# Reading a minibinder interface on AbiEi

The surface we are covering combines a histidine flanked by leucines on a short helix, a neighboring patch of proline, leucine and tyrosine, and an exposed strand edge. It belongs to an AbiEi antitoxin C-terminal domain-containing protein from Synechococcales. Our 68-residue binder lays two helices and a tail across it.

Target: MKHSAVTGSPACLPLIANHLYGPSYVSLDFALAWHGLIPEGVAEVTSVTPKPSRRLSNGLGRFTYHHLPLHYYTVGQELGQAADGLSFLIASPAKALCDRLVLSRQLAPLSRGAMRQWLLEDLRLDPDQLGLLNLAAIRACLATGYKRRQLGTLLT

Starting binder: MSELEKRLREILKVLSEVQEILYRNLYEAKKEGDKEKAKEIFNAIYAFHDNIAIPLLKAVGIDYSDEQ

Nothing here is measured experimentally: structures and binding effects alike are computational predictions. Each mutant is made from, and compared with, the best design so far, which we call the working design.

## Helix 1 and the tail

We begin with S16Y. Binder S16 touches target L15 and hydrogen-bonds to the side chain and backbone of target S87. Predicted affinity decreases. The tyrosine lies against target S87 and F88, but the serine's hydrogen bonds vanish, as do those from binder Q19 and E20. The ring is probably too bulky for this close approach.

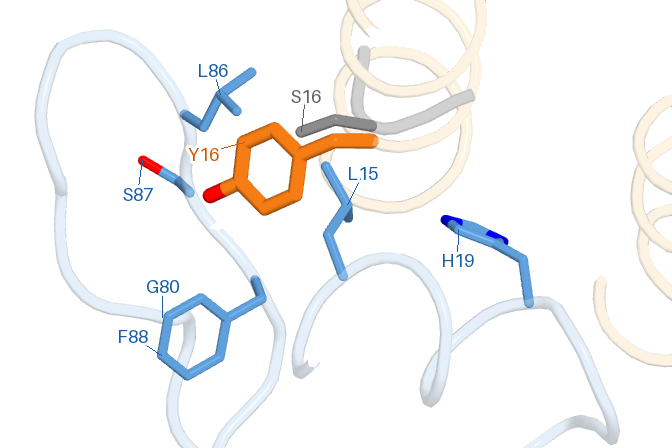
S16Y with target L15, S87 and F88; in close-ups, old side chains are gray, new ones orange and target residues blue. Throughout, dashed lines are the polar contacts of just the one model drawn; the description keeps to bonds found in a majority of the models.

Next come R9I and Y64H. Binder R9 forms a salt bridge with target D84, while Y64 rests on target L20 and L56. Predicted binding holds steady. The isoleucine only grazes target V6; the histidine keeps L56 and hydrogen-bonds to target R54. The salt bridge may be dispensable, or the changes may offset each other.

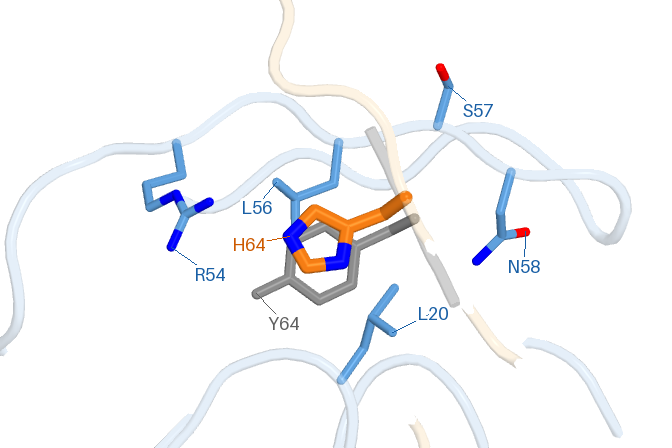
Y64H with target L20, R54 and L56.

L15T alters a binder leucine that leans on target H19. The predicted effect is neutral. Threonine keeps the contact and adds a hydrogen bond, plausibly making up for its smaller nonpolar surface.

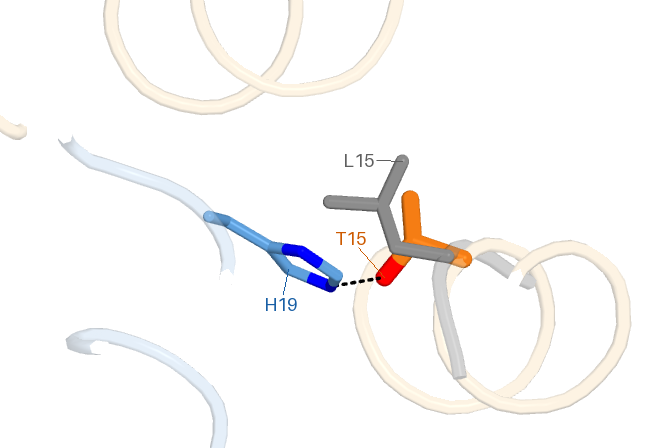
L15T with target H19.

Now take S16A with E67L. Binder S16 bonds to target S87, and E67 has a salt bridge to target R55 and a hydrogen bond to S57. Predicted affinity is essentially unchanged. Those side-chain bonds disappear, but alanine still touches target L15 and leucine retains a backbone bond to R55. This suggests that small size matters more than the hydroxyl at position 16.

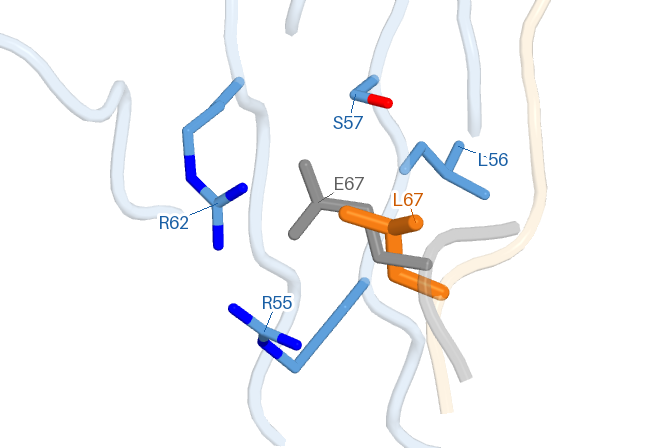
E67L with target R55 and S57.

## Along the two helices

R24A and A53Q change a binder arginine with no lasting target contact and an alanine sitting against target H19. We expect a binder of similar strength. Position 24 stays disengaged. Glutamine hydrogen-bonds to H19 while binder F48 and H49 lose touch with it, perhaps an even trade.

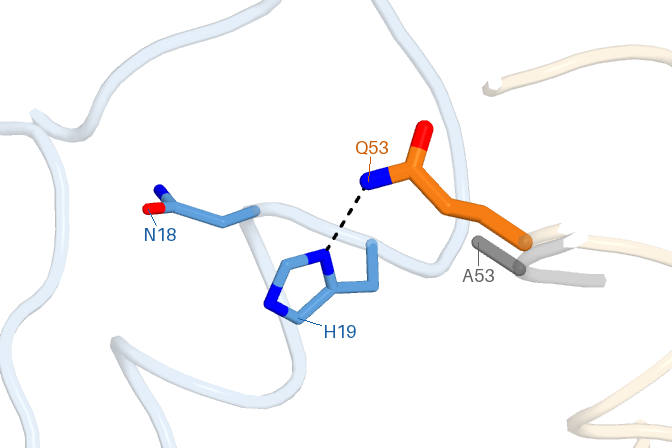
A53Q with target N18 and H19.

In the L8V and K13S mutant, the original binder leucine only brushes target I16, and the lysine lies along target L86. Predicted binding hardly moves. Valine skims target V6 and serine still reaches L86, so neither long side chain seems essential.

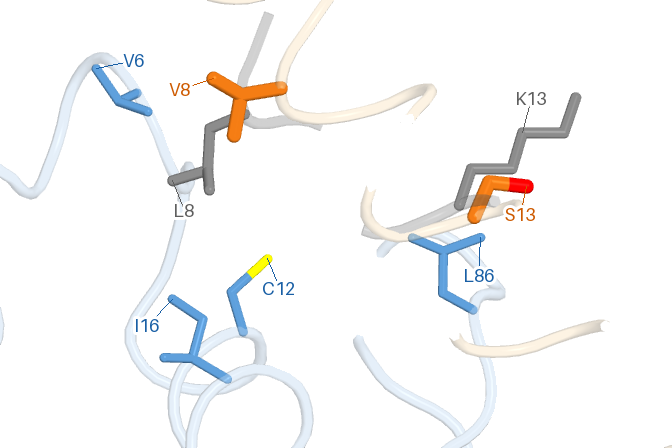
L8V and K13S with target V6, I16 and L86.

L26Y replaces a binder leucine that has no consistent contact with the target. Predicted affinity increases, and this becomes the working design. The tyrosine reaches target T74. Nearby, binder Y23 gains a hydrogen bond to target Y73, and binder Y27 bonds to Q77 and the T74 backbone. The longer ring likely extends the interface and settles its neighbors, outweighing lost contacts at binder H49 and I62.

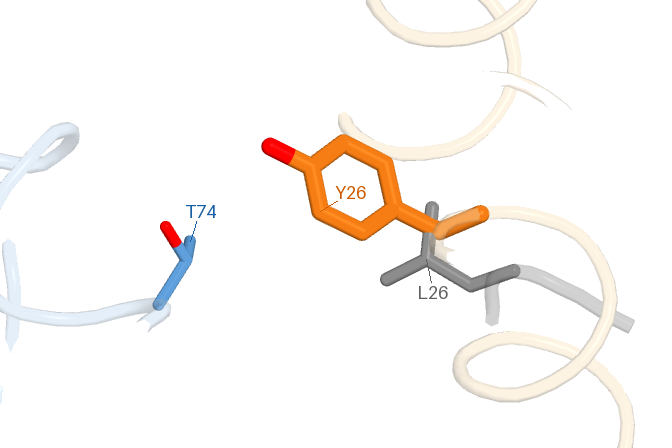
L26Y with target T74.

With Y26 in place, consider L12K and I54M. Binder L12 nestles among target C12, L15 and I16, and I54 meets target L20. Predicted binding is weaker. Methionine keeps L20, lysine loses C12, and binder Y26 slips off target T74. A charge on that nonpolar patch is a plausible cause, though we cannot separate the changes.

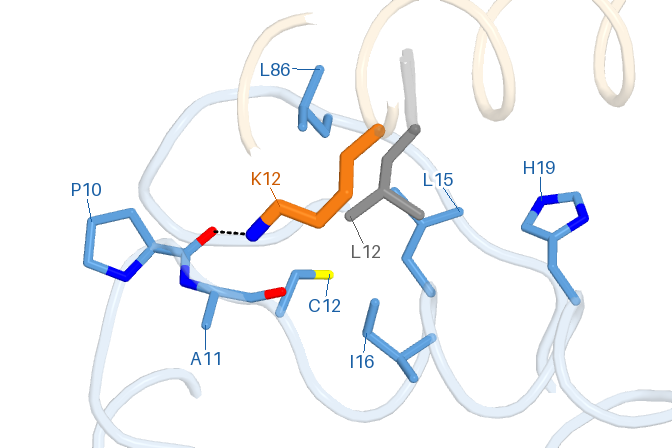
L12K with target C12, L15 and I16.

E20Q now joins A53Q. Binder E20 rests against target L79, and A53 against target H19. There is no appreciable shift in predicted affinity. Both glutamines keep these contacts, and Q53 adds a hydrogen bond to H19. Position 20 apparently can do without its charge.

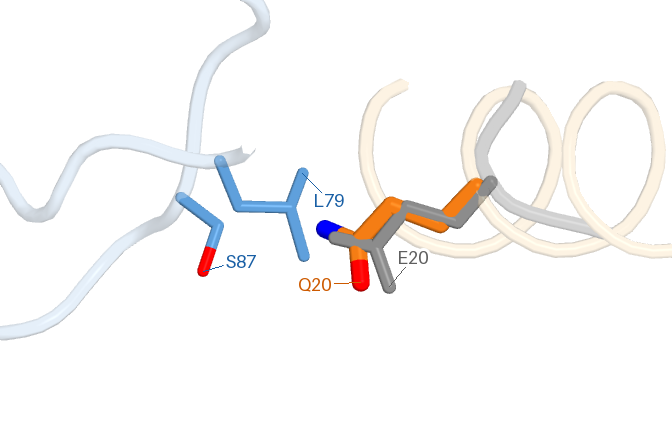
E20Q with target L79 and S87.

A53S alone revisits the binder alanine beside target H19. The predicted effect is negligible. Serine touches the histidine and hydrogen-bonds to it, but a new bond may only repay the cost of displacing water.

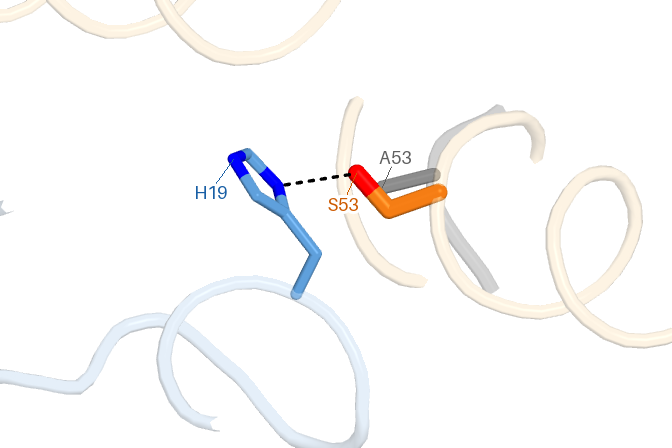
A53S with target H19.

## The patch around target Y73 and the central histidine

The next mutant combines E20Q and F42H. Binder E20 contacts target L79, while F42 spans target P23, L70, Y73 and T74. Predicted affinity decreases sharply. Q20 keeps its contact, but the histidine retains only L70, and binder Y23 loses its bond to Y73 as Y26 leaves T74. Since E20Q was tolerated in another pairing, suspicion falls on putting a polar ring into this largely nonpolar patch.

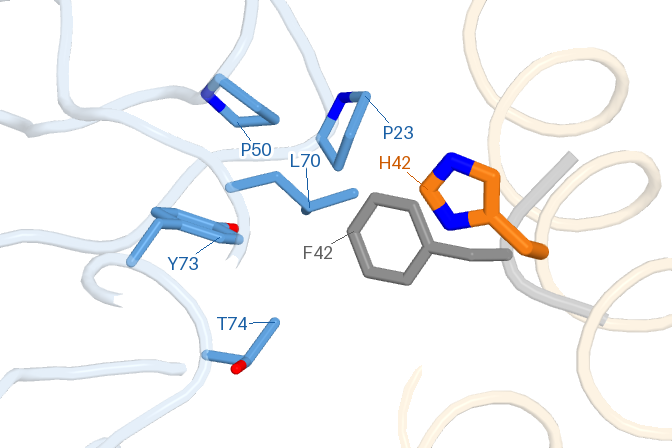
F42H with target P23, L70, Y73 and T74.

L15H and Q19Y change binder residues that both touch target H19; Q19 also contacts target L89 and hydrogen-bonds to N18. This mutant is expected to be a much weaker binder. No reliable bound arrangement emerges, so we have no new contacts to read. The rings might crowd H19, but that remains a guess.

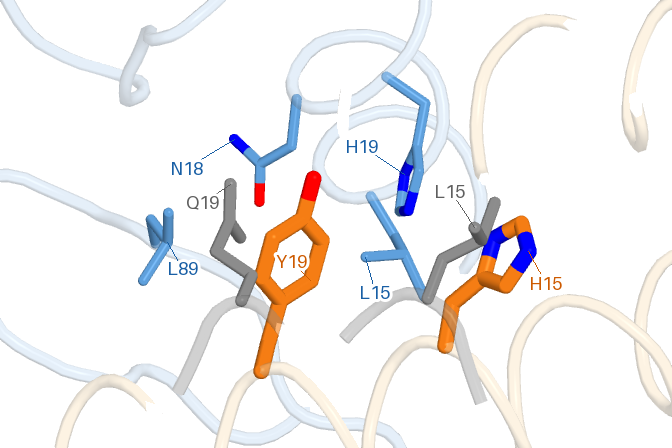
L15H and Q19Y with target L15, N18, H19 and L89.

Now consider Y23E with L57F. Binder Y23 bonds to target Y73 and lies across Q77 and L89; binder L57 covers target H19 and L20. The predicted effect is strongly negative. Phenylalanine preserves the leucine's contacts, but glutamate keeps only L89, and binder Y27 loses its hydrogen bonds. Replacing a broad ring with a charge probably unsettles this region, although the bulk of F57 could contribute.

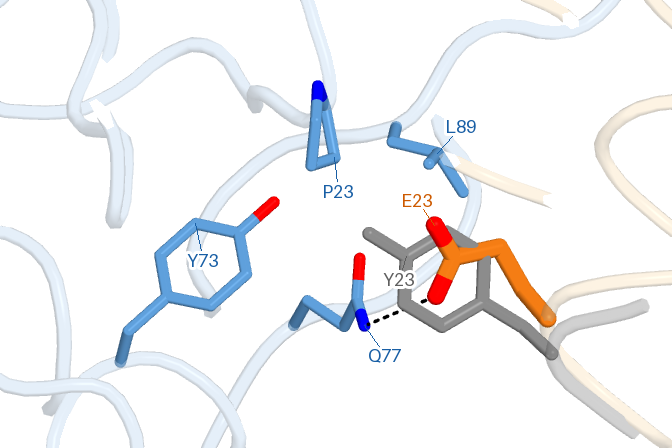
Y23E with target Y73, Q77 and L89.

## The strand edge and the aromatic residues

S65F changes a binder serine whose backbone pairs with that of target S57. Predicted binding is about as strong as before. The pairing survives, as we might expect of an interaction that needs no side chain.

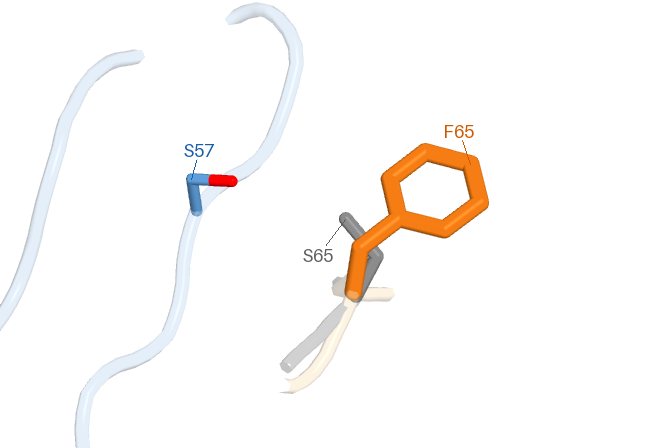
S65F with target S57.

Y23W comes with Q68E. Binder Y23 engages target Y73, Q77 and L89, whereas Q68 scarcely reaches target R55. Predicted affinity stays level. Tryptophan loses the Y73 hydrogen bond but covers Y73, T74 and Q77, and glutamate forms a salt bridge with R55. Another aromatic ring seems acceptable at position 23, though the new bridge could mask a cost.

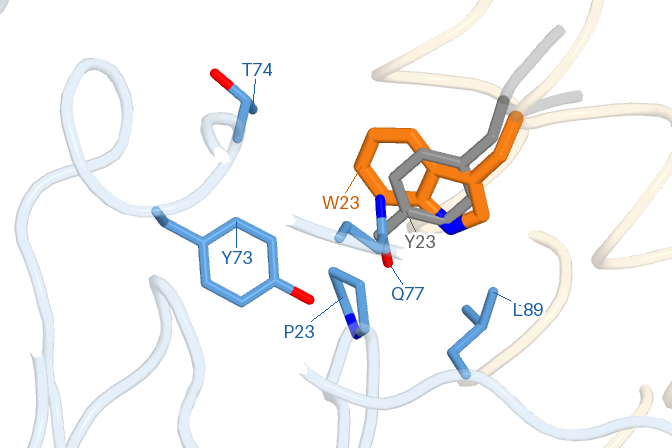
Y23W with target Y73, T74 and Q77.

F42M and Y46F both alter helix 2. Binder F42 touches target P23, L70, Y73 and T74, and Y46 lies over target P23, P50 and K51. Predicted binding is stronger, and both changes enter the working design. Phenylalanine keeps the tyrosine's partners, while methionine holds only L70, so the contacts do not explain the gain. Shedding a hydroxyl or adding flexibility might help, but neither change is tested alone. Histidine at 42 also kept only L70, which suggests that nonpolar character matters more there than reach.

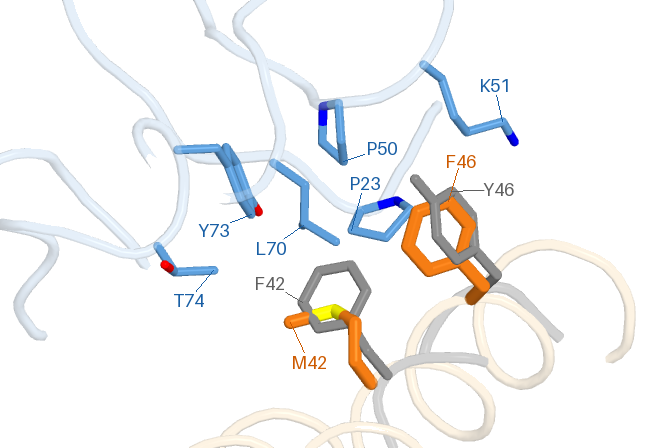
F42M and Y46F with target P23, P50, K51, L70, Y73 and T74.

## What this target wants

The best design carries L26Y, F42M and Y46F, and its predicted binding is far stronger than the starting design's, with a confidently modelled interface.

Final binder: MSELEKRLREILKVLSEVQEILYRNYYEAKKEGDKEKAKEIMNAIFAFHDNIAIPLLKAVGIDYSDEQ

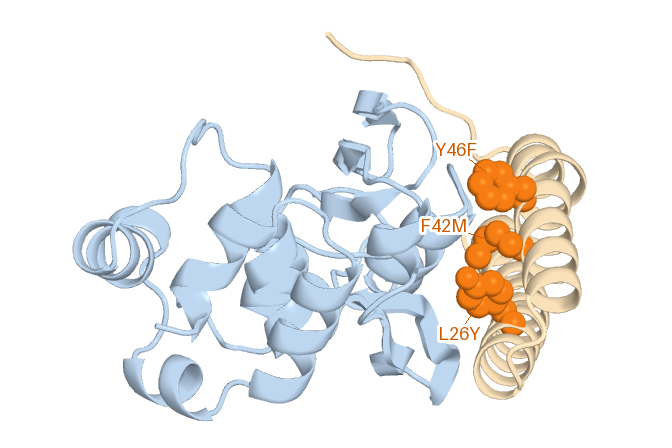
The final complex, with the target pale blue, the binder pale orange and side chains that differ from the start as orange spheres.

The predictions favor an aromatic cluster at binder positions 23, 26 and 27, facing target Y73, T74 and Q77, with Y26 the only gain traced to a single change. They favor nonpolar residues at binder positions 42 and 46, here methionine against target L70 and phenylalanine over P23 and P50, along with leucine at 12 and a small residue at 16.

Target H19 remains surrounded by binder L15, Q19, F48, H49, A53 and L57, and extra hydrogen bonds to it bring no clear predicted benefit. The tail pairs through its backbone with target R55 and S57 and tolerates varied side chains.

The predictions argue against bulk at binder position 16 and, less certainly because these changes come in pairs, against charge at 12 or 23, histidine at 42, and rings at 15 and 19 together.